The target is a GreA/GreB C-terminal domain-containing transcription elongation factor protein from Bdellovibrionota.

Target sequence: MDDHIILVTKKDLLRISHVLSFQGSDEFESLELELDRAKVLENDCVPADLVTMNSKFQFLNLQDDKEMTISLVYPSDSNFAEGKISVLAPLGSALLGLRVGQSINWMFPDGQTKTLKITRMLYQPEESEDWHL

Starting minibinder: SEDQERMLAPIYAMLRFIRDAMEEAPDDEELQRLLERARDFVENKILPPVERDEFDSQFYFQAMVIIQMARSSIEMAVREYRRRR

All structures and binding effects here are computed predictions, not measurements.

Is binding preserved, improved or reduced by Q62E? It is predicted to improve. Gln62, on the binder's third helix, only grazes the target's Glu67 and Met68, whereas glutamate settles against Met68. The two side chains are nearly the same size, so the gain may reflect closer packing or the new charge. This mutant becomes the parent, the best design so far, on which further mutants are built and against which they are judged.

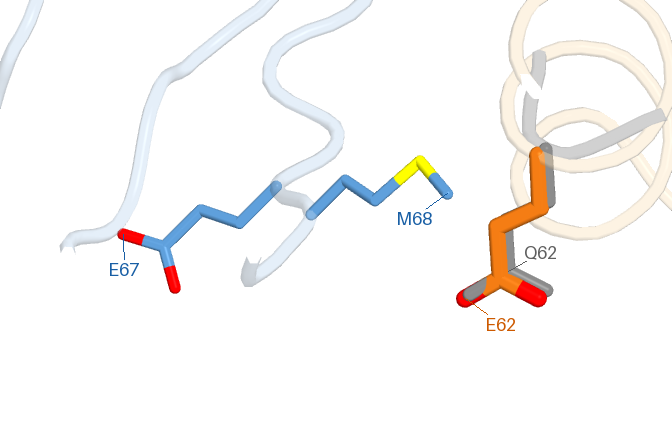
Q62E beside target Glu67 and Met68, with the old side chain in gray, the new one in orange and target residues in blue. Only one of the repeated predictions is pictured each time, with dashes for its possible hydrogen bonds; a bond that most other predictions lack is treated as absent in the text.

Does Q58Y+F61H affect how the binder holds the target? It seems to: predicted binding weakens greatly. On helix 3, Gln58 rests on target Lys66 and hydrogen-bonds to the Glu67 backbone, while Phe61 nestles among the target's Phe59, Asn61, Lys66, Glu67, Met68, Phe108 and Leu116. The mutant cannot be placed reliably, so its contacts are unknown. Histidine may be too polar for that pocket, but the two mutations cannot be separated here.

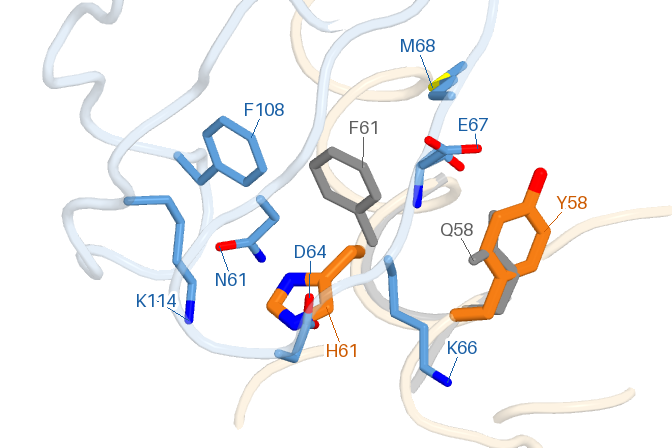
Q58Y+F61H laid onto the parent's pose, with target Asn61, Asp64, Lys66, Glu67, Met68, Phe108 and Lys114.

Does the R37Y+A38S mutant gain or lose affinity? Neither; computed affinity is about the same, and the parent stays. On helix 2, Arg37 hardly reaches target Phe80, while tyrosine lies against both Phe80 and Ala81. Serine at binder position 38 meets Phe80 as alanine does. The added contact brings no evident benefit in this pair.

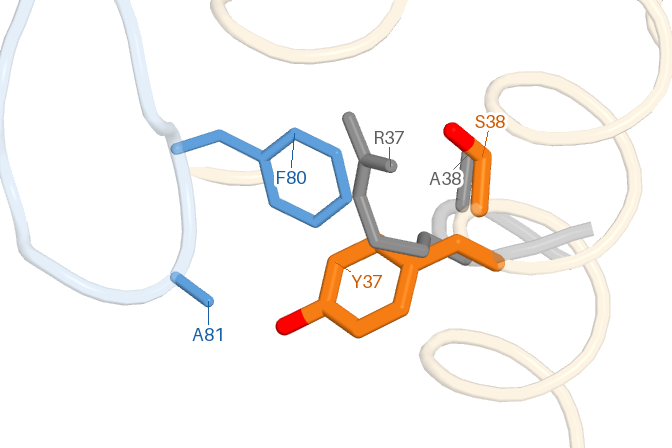
R37Y+A38S beside target Phe80 and Ala81.

Is P10E worth pursuing for binding? No, it is predicted to bind far worse. Pro10, on helix 1, sits against target Pro109 and Asp110. Glutamate keeps both contacts, but puts a negative charge next to that of Asp110, so repulsion is a plausible cause. The binder's Arg6 also loses touch with target Gln112.

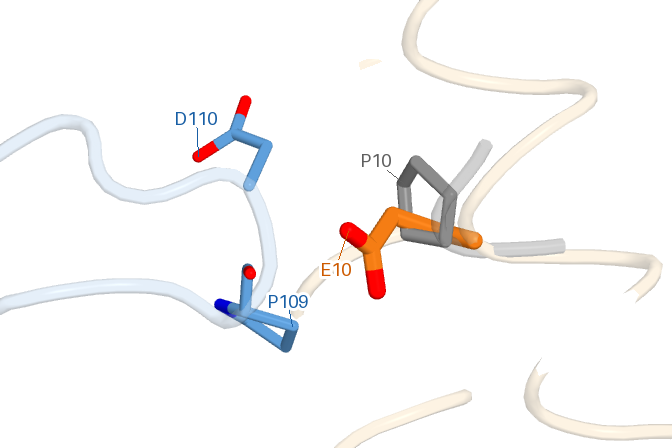
P10E beside target Pro109 and Asp110.

What would you expect R6L to do to the strength of binding, if anything? Probably nothing, according to the prediction. Arg6, on helix 1, leans on target Asp110 and Gln112, and the shorter, uncharged leucine scarcely reaches either. Those contacts appear to contribute little, and the parent keeps its arginine.

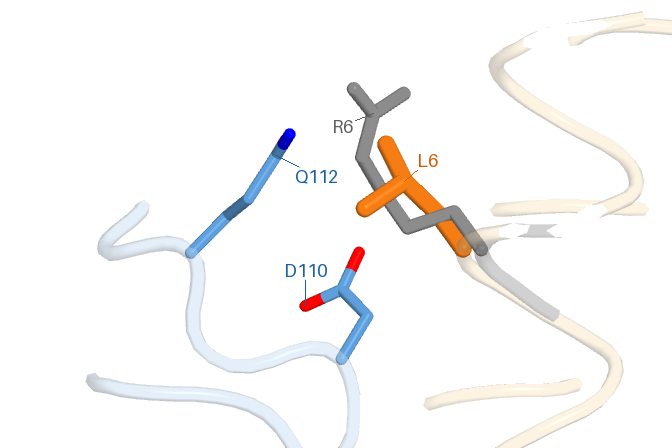
R6L beside target Asp110 and Gln112.

Does M69F preserve, improve or reduce binding? It reduces predicted binding. From helix 3, Met69 fits against the target's Phe80, Gly83, Lys84 and Ile85. Phenylalanine retains only Ile85 from that set, and meets target Ile70 and Leu91 instead. Both side chains are hydrophobic, so shape is the likelier issue: a rigid ring may not lie where a flexible chain can.

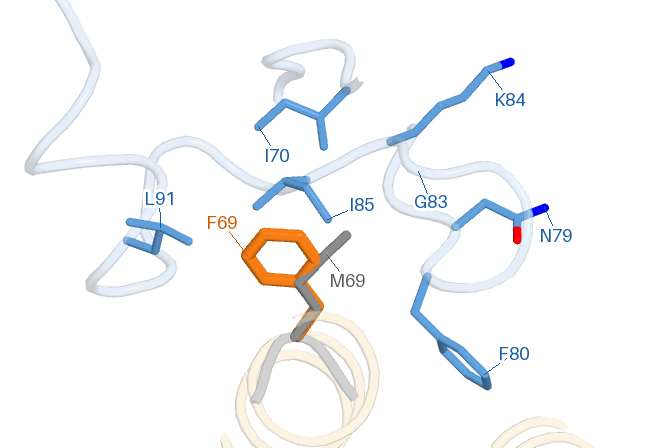
M69F among target Ile70, Phe80, Gly83, Lys84, Ile85 and Leu91.

Does M69L make a difference to binding? It doesn't appear to in the prediction, so methionine stays. Leucine holds on to target Phe80 and Ile85 but gives up Gly83 and Lys84, and binder Phe61 loses contact with target Met68. Set beside the phenylalanine mutant, this suggests that the job of position 69 is to span Phe80 and Ile85 with a nonpolar chain.

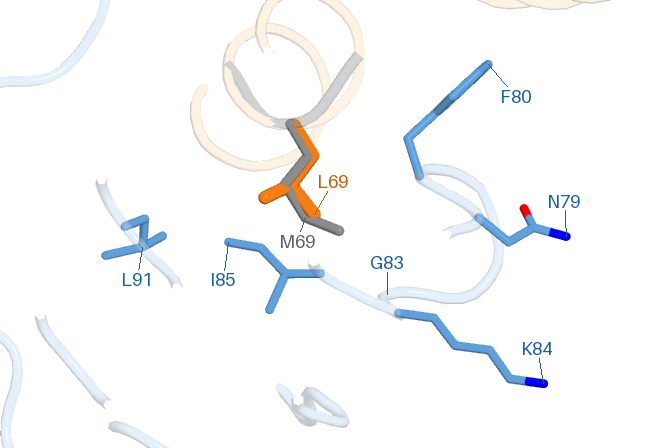
M69L among target Phe80, Gly83, Lys84 and Ile85.

Does the binder gain or lose affinity with Q68R? It loses a great deal of predicted affinity. Gln68, on helix 3, lies against target Trp106 and Pro109, and hydrogen-bonds to Trp106 and the Met107 backbone. Arginine keeps the packing but makes neither bond. Among other shifts, binder Ser72 leaves target Ala89. The missing bonds need not be the cause, since a long, positively charged side chain may itself be a poor match for this site.

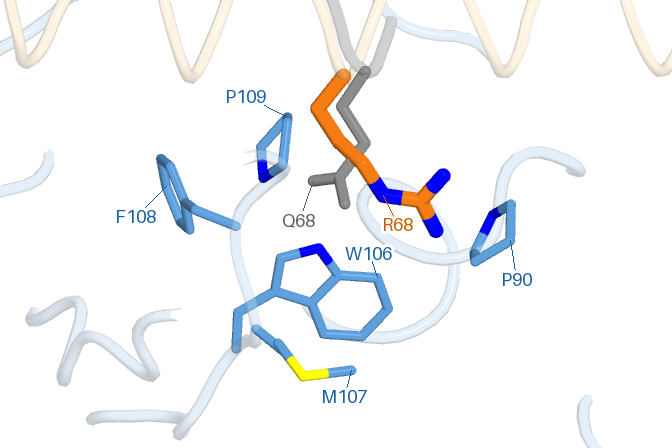
Q68R beside target Pro90, Trp106, Met107, Phe108 and Pro109.

Is the M69R+S72N mutant worth pursuing? No, its modelled binding is much worse, and the binder shifts on the target. Arg69 abandons the target patch around Phe80 and Ile85, hydrogen-bonding to Ser86 and lying along Leu88, Ala89 and Pro90. One turn along helix 3, Ser72 rests on target Ala89, whereas asparagine only brushes Glu27 and Pro90. A charge in a nonpolar site could drive the shift, though either mutation may contribute.

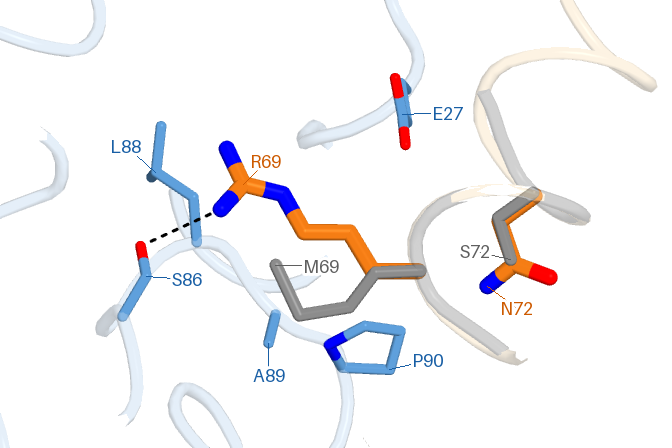
M69R+S72N with the parent laid onto the new pose, near target Glu27, Ser86, Leu88, Ala89 and Pro90.

What should we expect E62D to do to binding strength? Probably weaken it, the prediction says. Glu62 reaches from helix 3 to lie on target Met68, while aspartate, one carbon shorter, only skims Glu67 and Met68. The charge is the same, so reach seems to matter here, and a negative charge alone is not enough.

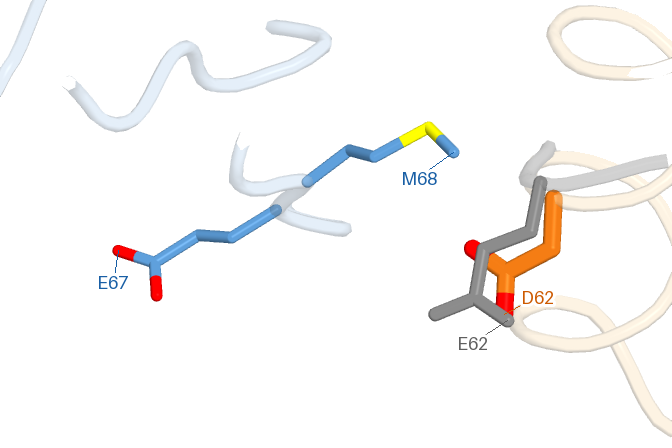
E62D beside target Glu67 and Met68.

Is binding preserved, improved or reduced following M76V? Reduced, as modelled. Met76, late in helix 3, presses against target Leu88, which valine can hardly reach. A new hydrogen bond between binder Ser73 and target Ser78 does not make up the difference. Valine is probably too short, and its branching close to the backbone also tends to suit helices poorly.

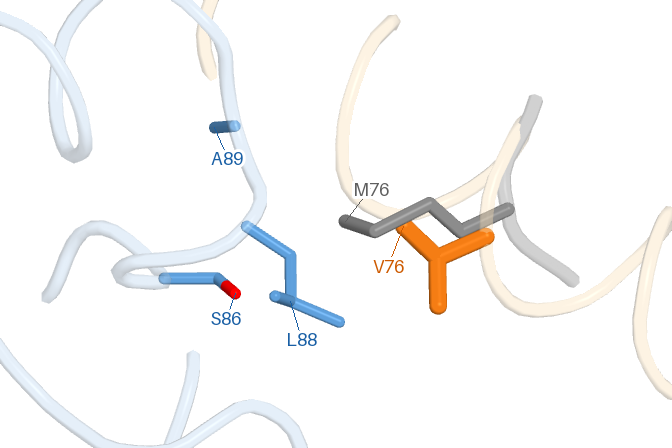
M76V beside target Ser86, Leu88 and Ala89.

Does R6S affect how the binder binds? Apparently not: predicted binding is about level, and the parent stands. Serine, like leucine, all but loses the contacts that Arg6 makes with target Asp110 and Gln112. With both a small polar residue and a hydrophobic one tolerated, this helix 1 position looks peripheral.

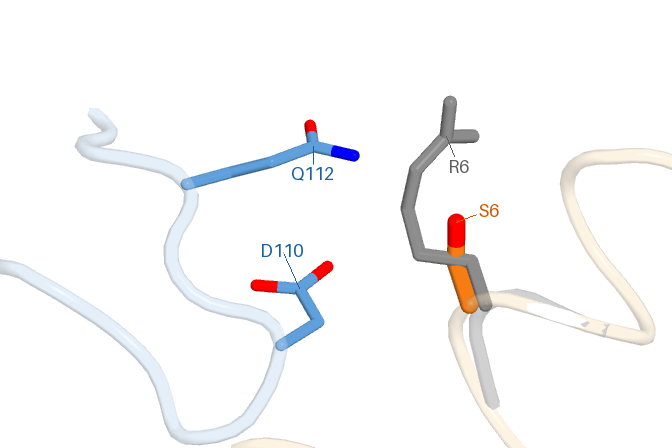
R6S beside target Asp110 and Gln112.

Does the F61Y mutant gain or lose affinity? Its computed affinity falls sharply. Tyrosine keeps most of the contacts of binder Phe61 and adds a hydrogen bond to the backbone of target Phe59, but no longer meets Leu116. Binder Ser57 also comes off target Lys66. Making room for the hydroxyl in this largely nonpolar pocket probably costs more than the new bond repays.

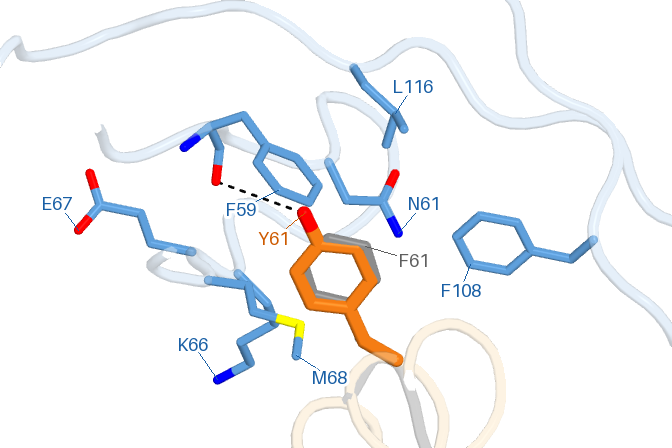
F61Y among target Phe59, Asn61, Lys66, Glu67, Met68, Phe108 and Leu116.

Is M64L worth pursuing for binding? Yes, it is predicted to bind better, and it joins Q62E in the parent. At this helix 3 position, leucine touches the same target residues as methionine: Phe108, Pro109 and Asp110. Elsewhere, binder Phe61 gains target Lys114, and binder Pro10 loses target Asp110. The contacts do not clearly explain the gain; perhaps the less flexible leucine gives up less freedom on binding.

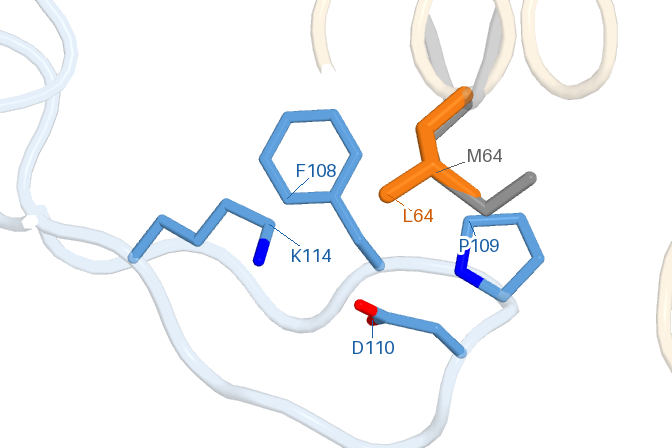
M64L beside target Phe108, Pro109, Asp110 and Lys114.

What, if anything, would Q68D do to the strength of binding? Probably nothing; it is predicted to match the new parent and is not kept. Aspartate retains only the contact with target Pro109, losing the glutamine's hydrogen bonds to Trp106 and Met107. Binder Ile67 now meets target Pro109, and binder Ile66 leaves target Met68. Those bonds therefore look dispensable, which points to bulk or positive charge as arginine's problem at this position.

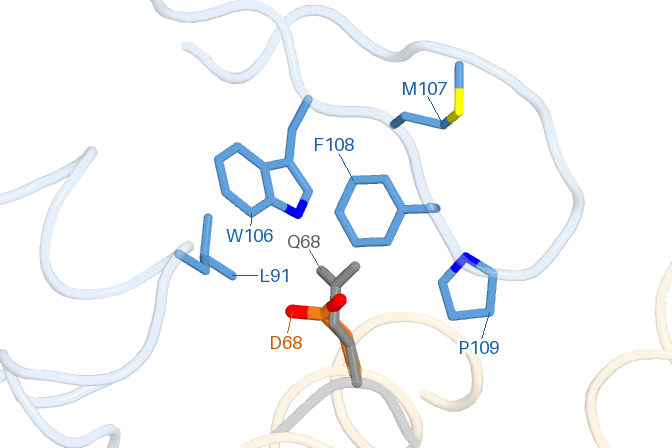
Q68D beside target Leu91, Trp106, Met107, Phe108 and Pro109.

Does V65F leave binding preserved, improved or reduced? Reduced, in the prediction. Val65, in the middle of helix 3, sits against target Phe59, Met68 and Phe108. Phenylalanine keeps these and extends to Ile70 and Leu91, but the binder's Ser57, Leu64 and Ile66 lose their respective contacts with target Lys66, Phe108 and Met68. The larger ring seems to make room for itself at its neighbours' expense.

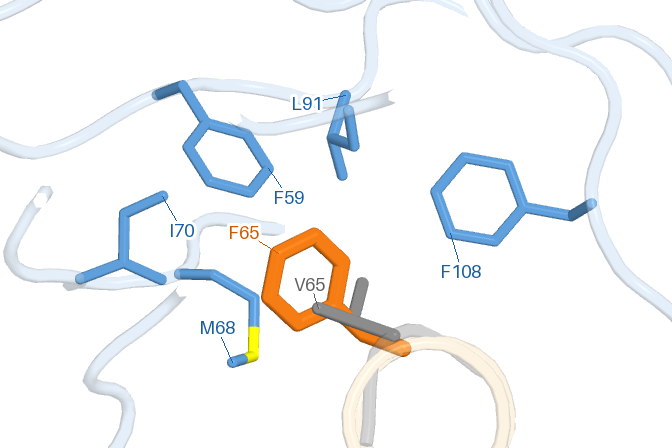
V65F among target Phe59, Met68, Ile70, Leu91 and Phe108.

Does R37K+S73Q have any effect on binding? It seems to: predicted binding improves, and both mutations pass into the parent. Arg37 and Ser73 make only glancing contact with target Phe80 and Ser78, respectively. From helix 2, Lys37 now lies on target Phe80 and hydrogen-bonds to Asn79. From helix 3, the longer Gln73 rests on target Ser78 and bonds to the backbone of Ser78 and Phe80. Binder Gln68 loses its bond to target Met107. The new polar contacts plausibly explain the gain, though neither mutation can be credited alone.

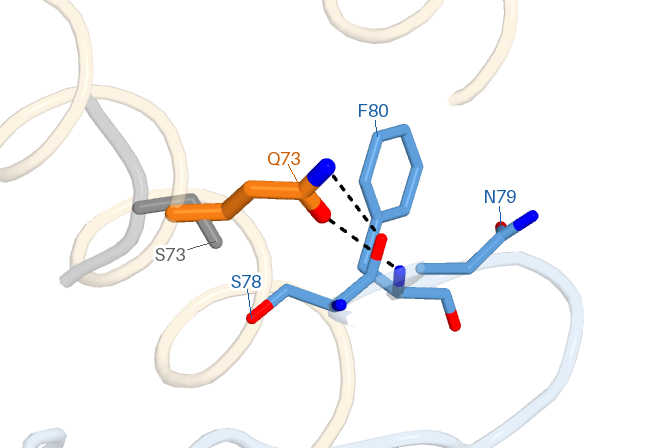
S73Q beside target Ser78, Asn79 and Phe80.

Does the binder gain or lose affinity with F61M? It is predicted to lose affinity, so Phe61 stays. Methionine still touches the target's Asn61, Lys66, Phe108 and Lys114, but not Phe59, Glu67 or Leu116. Binder Val65 and Ile66 also lose target Phe59 and Met68, respectively. A slender chain, although hydrophobic, apparently cannot fill the pocket as the ring does.

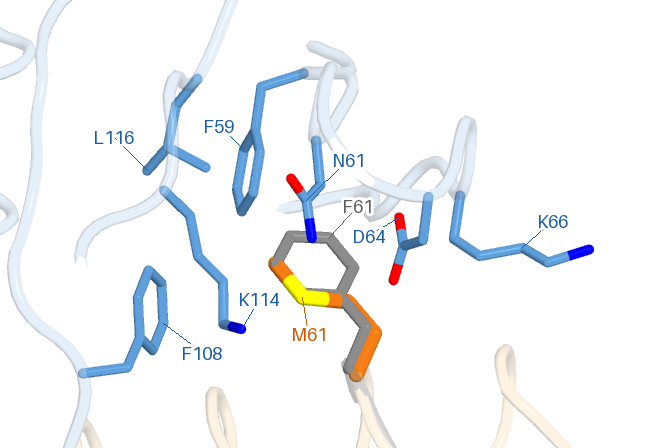
F61M among target Phe59, Asn61, Asp64, Lys66, Phe108, Lys114 and Leu116.

The best design overall carries R37K+Q62E+M64L+S73Q. It is predicted to bind far better than the starting minibinder, and its interface is modelled with confidence.

Final sequence: SEDQERMLAPIYAMLRFIRDAMEEAPDDEELQRLLEKARDFVENKILPPVERDEFDSQFYFEALVIIQMARSQIEMAVREYRRRR

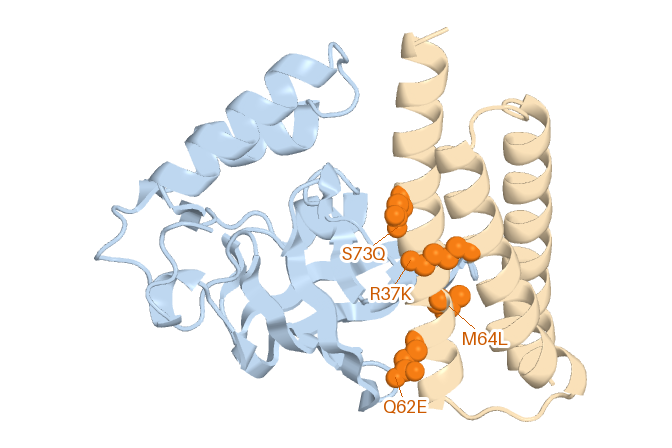
The whole final complex, with the target in pale blue, the binder in pale orange and the side chains changed by R37K+Q62E+M64L+S73Q as orange spheres.

So what does this target want from a binder? The predictions favor an interface carried by helix 3, with closely fitted nonpolar side chains. That means phenylalanine at 61 for the pocket lined by target Phe59, Phe108 and Leu116, leucine at 64 against target Phe108 and Pro109, and a compact valine at 65. Methionine or leucine at 69 spans target Phe80 and Ile85, and methionine at 76 reaches target Leu88. Around this core, they favor polar side chains with enough length: glutamate at 62 on target Met68, and lysine at 37 together with glutamine at 73 along target Ser78 to Phe80.

Binder position 6 appears tolerant, and 68 accepts glutamine or aspartate. The predictions disfavor tyrosine or methionine at 61, phenylalanine at 65 or 69, shorter side chains at 62 or 76, arginine at 68, the M69R+S72N pair, and glutamate at 10 beside target Asp110.